Scientist: The target is a bacterial 2OG-Fe(II) oxygenase: MSNCSLIKQNGTVFLYPNLFDETEADRLYSELLIDIDWQQEHLKIYGKNVLLPRLTAWYGEKQYTYSGIEMQPRSWTESLLIIKSRIEPLSNTHFNSVLLNLYRDGNDSVSWHSDDEPELGKNPIIGSVSFGATRRFSLKHRYDRNLKRIDVELTHGSFLLMAEETQHYWLHQIPKTKKSTTPRINLTFRMIH

The starting design is a 63-residue minibinder: DREEVRELFRELMRAMRRLGFADRAVKEVEAAFDEAMAKANPKELEEFKKELREYIKFLRRFL

Computed backbone of the complex, before any changes:
Amino acid sequence: MSNCSLIKQNGTVFLYPNLFDETEADRLYSELLIDIDWQQEHLKIYGKNVLLPRLTAWYGEKQYTYSGIEMQPRSWTESLLIIKSRIEPLSNTHFNSVLLNLYRDGNDSVSWHSDDEPELGKNPIIGSVSFGATRRFSLKHRYDRNLKRIDVELTHGSFLLMAEETQHYWLHQIPKTKKSTTPRINLTFRMIH
Amino acid sequence: DREEVRELFRELMRAMRRLGFADRAVKEVEAAFDEAMAKANPKELEEFKKELREYIKFLRRFL
Repeated sequence: MSNCSLIKQNGTVFLYPNLFDETEADRLYSELLIDIDWQQEHLKIYGKNVLLPRLTAWYGEKQYTYSGIEMQPRSWTESLLIIKSRIEPLSNTHFNSVLLNLYRDGNDSVSWHSDDEPELGKNPIIGSVSFGATRRFSLKHRYDRNLKRIDVELTHGSFLLMAEETQHYWLHQIPKTKKSTTPRINLTFRMIH
Repeated sequence: DREEVRELFRELMRAMRRLGFADRAVKEVEAAFDEAMAKANPKELEEFKKELREYIKFLRRFL
């Protein structure tokens, strides 16, 4: 049975709702909560210490530079390698970076954006793995307002793959929800060039 | 030059809102920026542009 793209033009987006079954997803969720070095990052800006609103962690192989300082990612853990090895064949690419976000409850969100930083290359392949609470994921076209918004559920053990020109033409978000939710872990795998 | 710095600052504010920062945190940064801009000389304005680009890049990594 072939998987069909959620968008019909200007990119491709695939959803695998049960890539990890409930037992494996429960195990990976528990391991990630314990083993990941969760940080609340900060930025000192004009004398103010501004905290990012989510817990995050960055793992991978490629260094980044910030304010002239070369930042080292943490090395892959066993759980991360299991996840990475499962999704790479489906993505037809190698991932050298993962950003983990912990959404603590329904108030944690990210508004409309694209993954379009230059170091990701022209048509980045983005792999998004979710564990824990289900959250809505929305896509809307940047330019054609006649195209309907697409809403899907990112469930426990699901994998969402964005490829081709998606980041040039589509915005995505995880909206806030008033539903009482438990935490959600998102893993966003990327190839950093 | 002052206009270019303000454009970059608006981009930073958009990044902060996209990430879900509370309105109070955004307003505190806005107030601090306004104070810094009032005191800035041309050399400091060039440094502000460089710093703002780095802040924007940093925040976008968490989207």

How does it sit?

Colleague: The structures, like every gain, loss or unchanged result, are computed estimates rather than measurements. The binder has three helices. On the third, Tyr55 and Phe58 cover the target's Leu43, while Phe62 nestles among its Glu41, Leu52, Thr56 and Leu99. On the second, Phe33 meets the target's Tyr46. On the first, the backbones of Arg18 and Leu19 hydrogen-bond to the target's Ser111 and Arg54, respectively.

Scientist: What does L19E/Y55Q do?

Colleague: It scores below the starting design. The binder's Glu19 adds a salt bridge to the target's Arg54, and its Gln55 still touches the target's Leu43 and Ile45. Glutamine may suit that hydrophobic patch less well than an aromatic ring, although either mutation could be responsible.

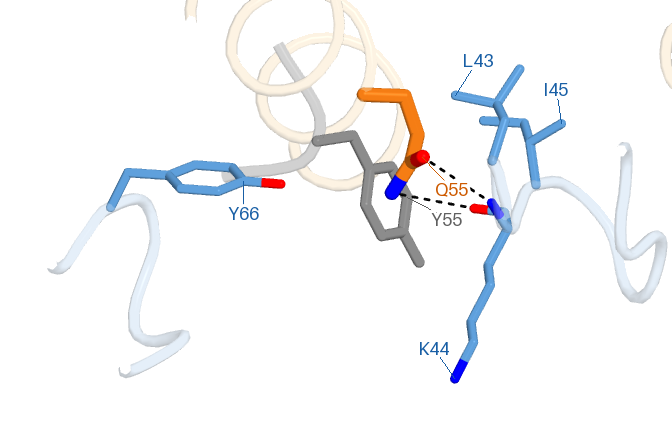
Y55Q is shown beside the target's Leu43, Lys44 and Ile45, with the old side chain gray, the new one orange and target residues blue. The close-ups each come from a single predicted structure, whose polar contacts are dashed; some don't hold up in repeat predictions, and the text doesn't count them.

Scientist: And L19N/E54N/R60Y/L63A?

Colleague: That is a predicted loss against the start. The binder gains a hydrogen bond from Asn19 to the target's Arg54, but gives up the one from Glu54 to the target's Ser67. It also loses Arg60's salt bridge to the target's Glu117 and Leu63's backbone bond to the target's Arg190, which may outweigh the gains.

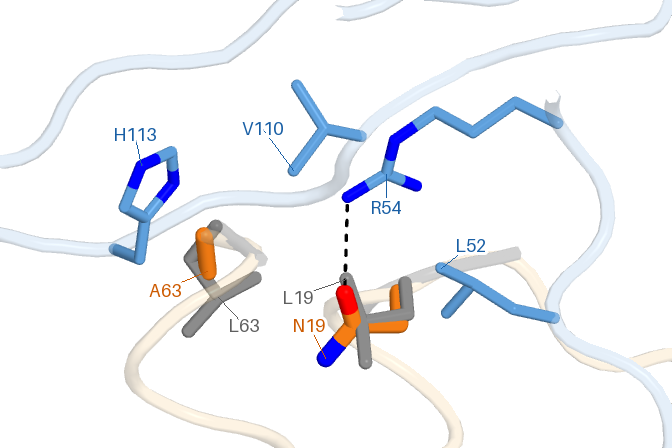
L63A and L19N appear with the target's Leu52, Arg54 and His113.

Scientist: How does R18Y/L59F/R61P/F62L fare?

Colleague: Predicted affinity is far lower than the start's. This variant cannot be placed reliably, so contacts offer no explanation. Proline lacks a backbone amide hydrogen and might distort the end of the binder's third helix, where Arg61 and Phe62 meet the target in the starting design.

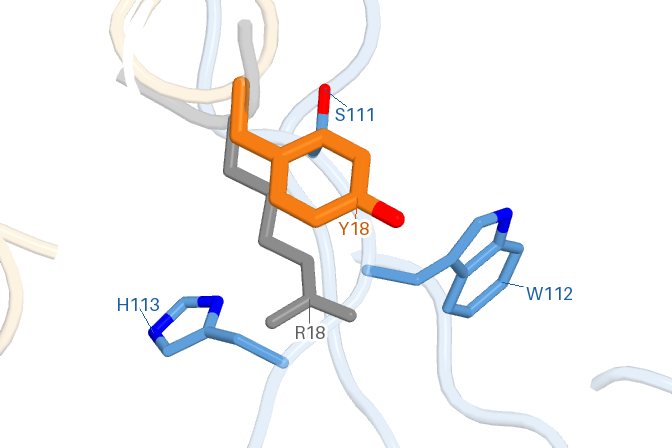
R18Y is shown with the target's Ser111, Trp112 and His113.

Scientist: What about L19F/F33H/E54K/L59R?

Colleague: The predicted effect is negative, so the start remains the best design so far. The binder's His33 hydrogen-bonds to the target's Tyr46, and position 59 trades contact with the target's Leu43 for a salt bridge to its Glu117. These polar contacts may not repay the cost of shedding water, but the mutations cannot be judged separately.

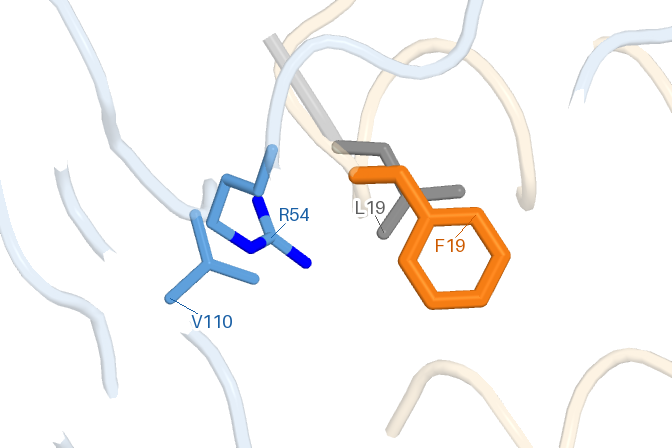
L19F appears beside the target's Arg54 and Val110.

Scientist: What happens with L19D/F62V?

Colleague: It scores below the start. The binder shifts, and its Asp19 only grazes the target. Its Val62 leaves the phenylalanine's site for the target's Asn101, Tyr103 and Val110, and the backbone bonds to the target's Arg54 and Ser111 disappear. Valine may be too small to hold the original seat.

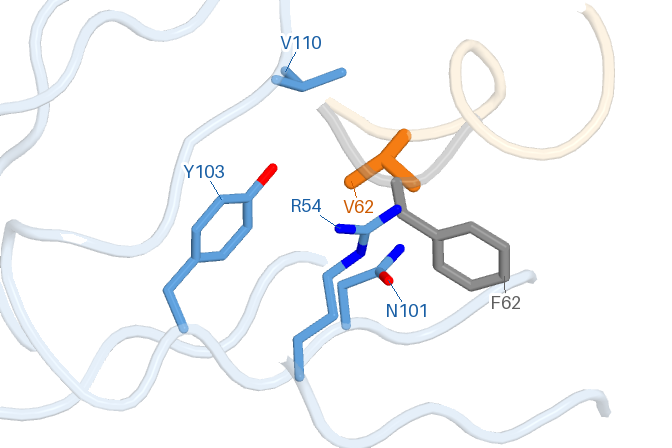
F62V is shown with the target's Arg54, Asn101, Tyr103 and Val110, with the old binder laid onto the new pose.

Scientist: And R18G/A32S?

Colleague: It scores about level with the start and is not kept. The binder's Gly18 loses the arginine's hydrogen bond to the target's Trp112 but retains the backbone pairing with its Ser111. The binder's Ser32 touches the target's Tyr46 as well as Lys48. The arginine side chain looks dispensable, unless the serine compensates.

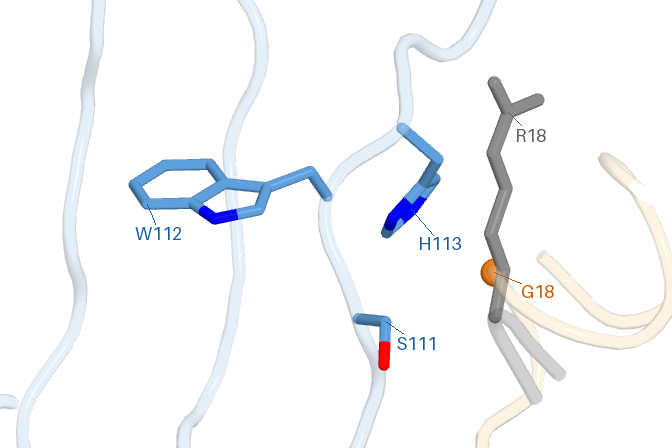
R18G appears with the target's Ser111, Trp112 and His113.

Scientist: What does F21I/F58W do?

Colleague: It brings a predicted gain and becomes the best design so far. The binder's Trp58 keeps contact with the target's Leu43 and extends to its Glu41, His42 and Leu52. The binder's Ile21 touches only the target's Val50, whereas phenylalanine spans Val50 through Pro53. The broader tryptophan ring plausibly covers this surface better, though its effect is not isolated.

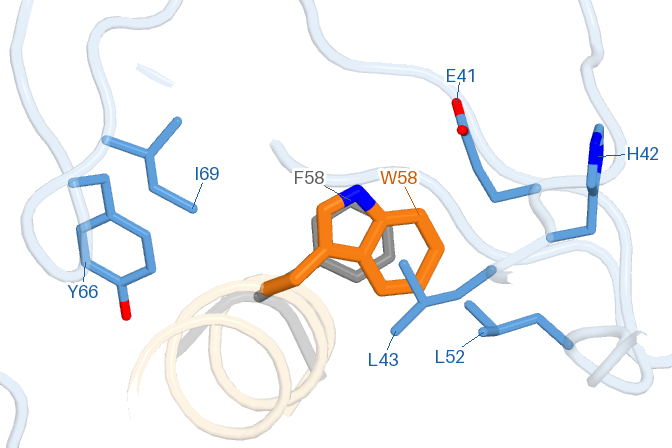
F58W is shown among the target's Glu41, His42, Leu43, Leu52 and Tyr66.

Scientist: How about R18A/A25M on that background?

Colleague: Predicted affinity is higher, and both mutations are carried forward. The binder's Ala18 sheds the arginine's side-chain contacts but preserves the backbone bond to the target's Ser111. Its Met25 reaches the target's Asn49 and Val50, where alanine makes no lasting contact. The added packing may help, as may alanine's preference for helices, which glycine lacks.

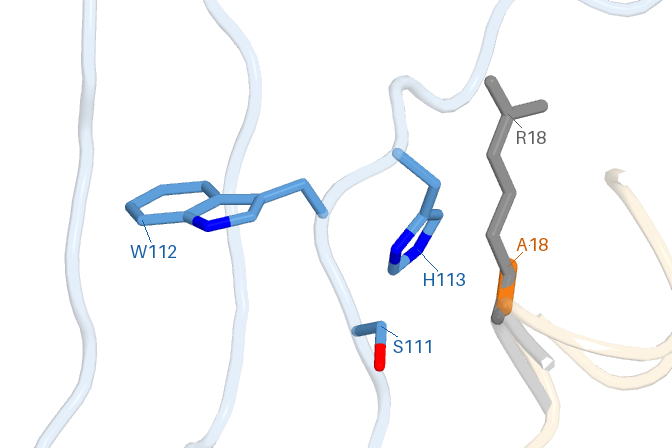
R18A appears beside the target's Ser111, Trp112 and His113.

Scientist: And R61Q/F62L?

Colleague: The pair is computed to be unfavorable against the best design so far. The binder's Gln61 touches the target's Tyr64, as arginine does. Its Leu62 still meets the target's Glu41 and Leu52, but loses Thr56 and the backbone bond to Arg54. That suggests leucine fills this site less well than phenylalanine.

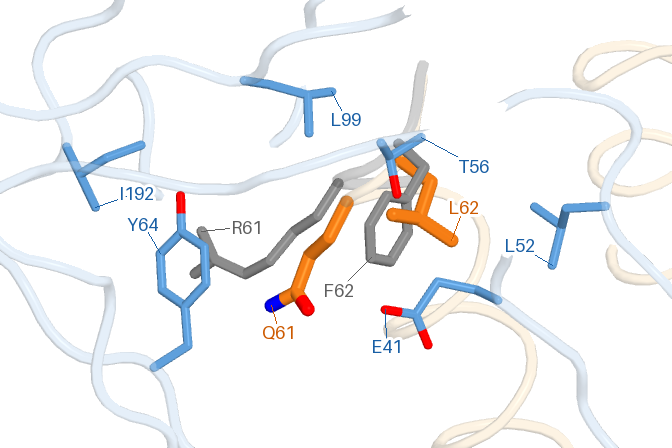
F62L and R61Q are shown with the target's Glu41, Leu52, Thr56 and Tyr64.

Scientist: What comes of M13K/K43E/F48D/R61M?

Colleague: The predicted effect is positive, making this the best design so far. Contacts at the mutated positions do not explain it: binder positions 13 and 43 have no persistent target partner, 48 only brushes the target's Tyr46, and Met61 takes over arginine's contact with the target's Tyr64. Elsewhere, the binder's Ala36 and Lys57 gain packing against those tyrosines, respectively, so the benefit could be indirect.

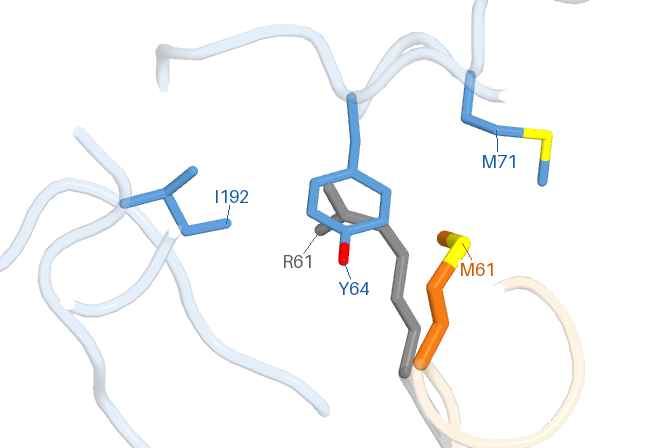
R61M appears with the target's Tyr64, Met71 and Ile192.

Scientist: What about A18L/L19F/E28Q/A36M?

Colleague: It scores far below the best design so far. The binder's Leu18 rests against the target's Ser111 but no longer makes the backbone hydrogen bond. Its Phe19 adds packing on the target's Leu52 and Arg54, while its Gln28 and Met36 leave contacts much as before. Bulky neighbors at 18 and 19 may disturb the backbone pairing, though the contacts hardly explain so large a loss.

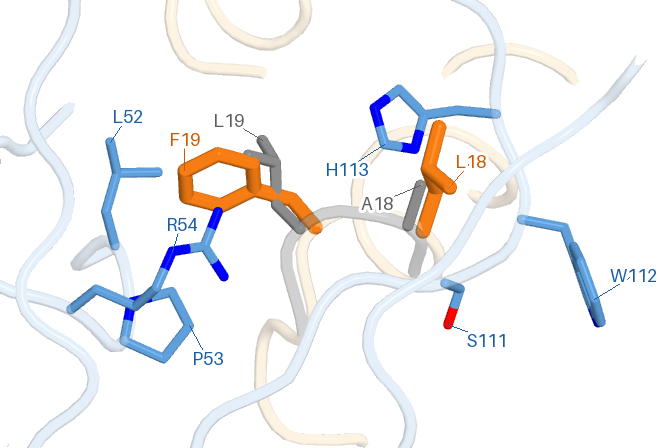
L19F and A18L are shown with the target's Leu52, Arg54 and Ser111.

Scientist: How does G20E/I21Y/E54T/Y55V compare?

Colleague: It is a large predicted loss and is set aside. No dependable arrangement emerges, so any reason is tentative. The binder's Gly20 may allow a loop shape that other residues resist, and valine may not reach the target's Leu43 and Ile45 as the binder's Tyr55 does.

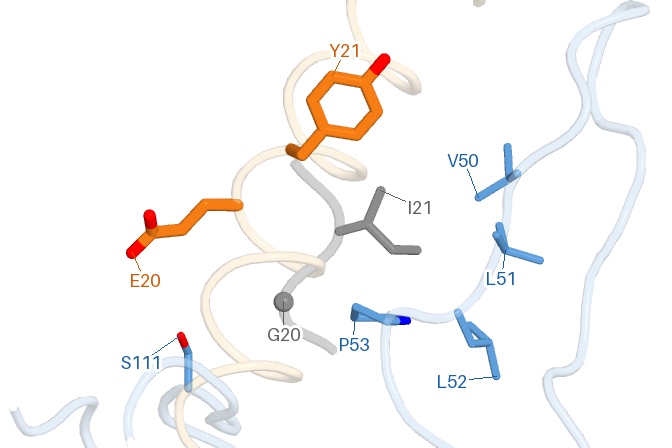
I21Y and G20E appear near the target's Val50, Leu52 and Pro53, with the variant laid onto the earlier design's pose.

Scientist: And F9Q/G20A/F62G/L63F?

Colleague: Predicted affinity is far lower than for the best design so far, and the binder's placement is uncertain. F62G removes the ring that sits against the target's Glu41, Leu52 and Thr56, and glycine may loosen the helix. Replacing the binder's Gly20, or its Leu63 beside the target's His113, could also contribute.

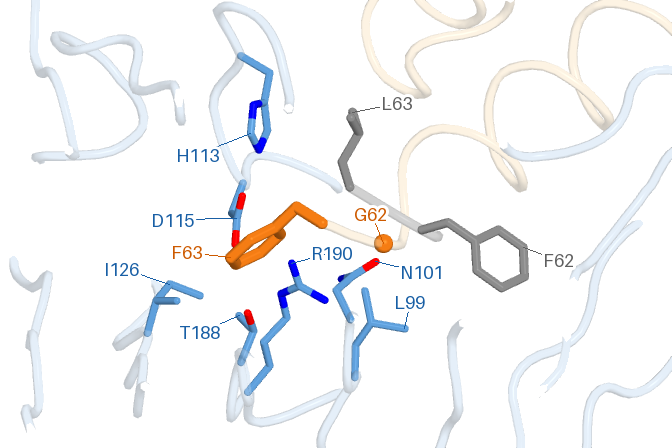
L63F and F62G are shown with the target's Leu99, His113 and Arg190, with the variant laid onto the earlier design's pose.

Scientist: What does A36Q/E54I do?

Colleague: The predicted effect is roughly neutral, so the best design so far stands. The binder's Gln36 stays against the target's Tyr46. Its Ile54 exchanges a hydrogen bond to the target's Ser67 backbone for packing on Ser67 and Ile69. That bond appears replaceable, at least in this pairing.

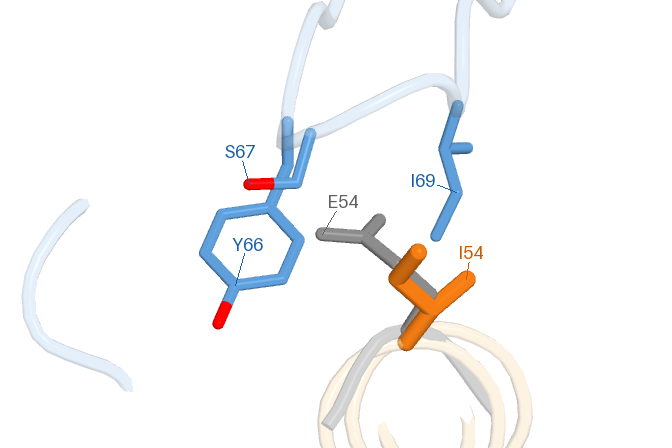
E54I appears beside the target's Tyr66, Ser67 and Ile69.

Scientist: How about G20L/I21W/E28Y/W58I?

Colleague: It is computed to be strongly unfavorable against the best design so far. There is no trustworthy pose to read contacts from. Isoleucine probably cannot span the target's Glu41, His42, Leu43, Leu52 and Tyr66 as the binder's Trp58 does, and the bulkier loop residues may fit poorly.

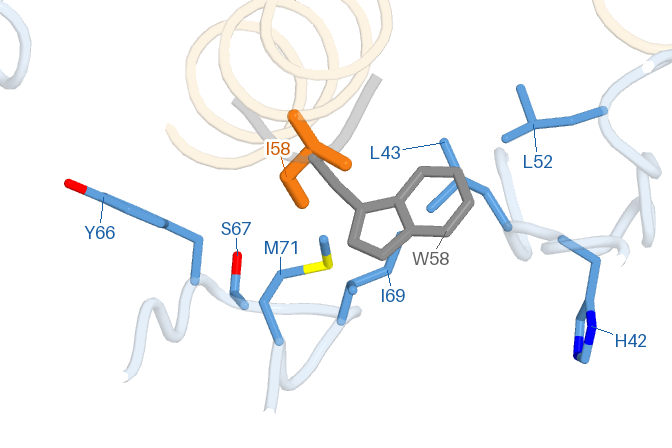
W58I is shown with the target's His42, Leu43, Leu52 and Tyr66.

Scientist: Which design is best overall?

Colleague: The one carrying M13K/R18A/F21I/A25M/K43E/F48D/F58W/R61M. It scores far above the start, and its interface is predicted with confidence.

Its sequence is: DREEVRELFRELKRAMRALGIADRMVKEVEAAFDEAMAKANPEELEEDKKELREYIKWLRMFL

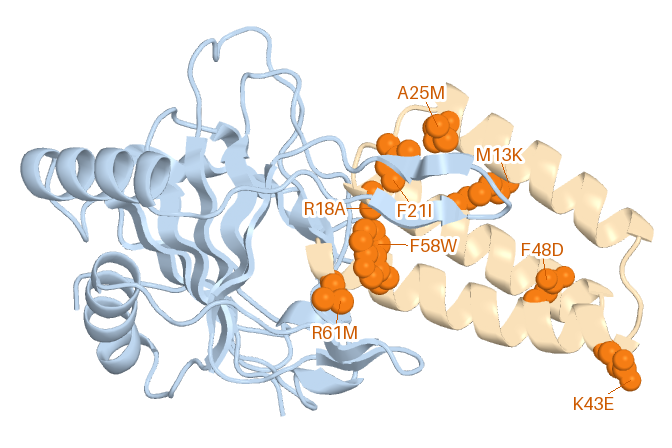
The whole final complex has the target pale blue and the binder pale orange, with side chains that differ from the start as orange spheres.

Scientist: So what does this target want from a binder?

Colleague: The predictions favor aromatic side chains along the binder's third helix: Tyr55, Trp58 and Phe62, covering the target's surface around Glu41, Leu43, Ile45 and Leu52. Nearby, the binder's hydrophobic Ile21 and Met25 meet the target's Val50, while its Phe33 and Met61 meet the target's Tyr46 and Tyr64, respectively.

They also favor keeping the backbone hydrogen bonds from the binder's Ala18 and Leu19 to the target's Ser111 and Arg54, and a small side chain suffices at 18. The binder's positive Lys57 and Arg60 complement the target's acidic Asp116, Glu117 and Glu119, whereas binder positions 36 and 54 appear to allow some variety.

The predictions argue against shrinking the third helix's aromatics or replacing the binder's Leu19, Gly20 or Leu63. Every such variant scores lower, though always with other mutations present. An extra salt bridge or hydrogen bond does not ensure a predicted gain, and the favored designs combine broad nonpolar packing with preserved backbone bonds from the first helix.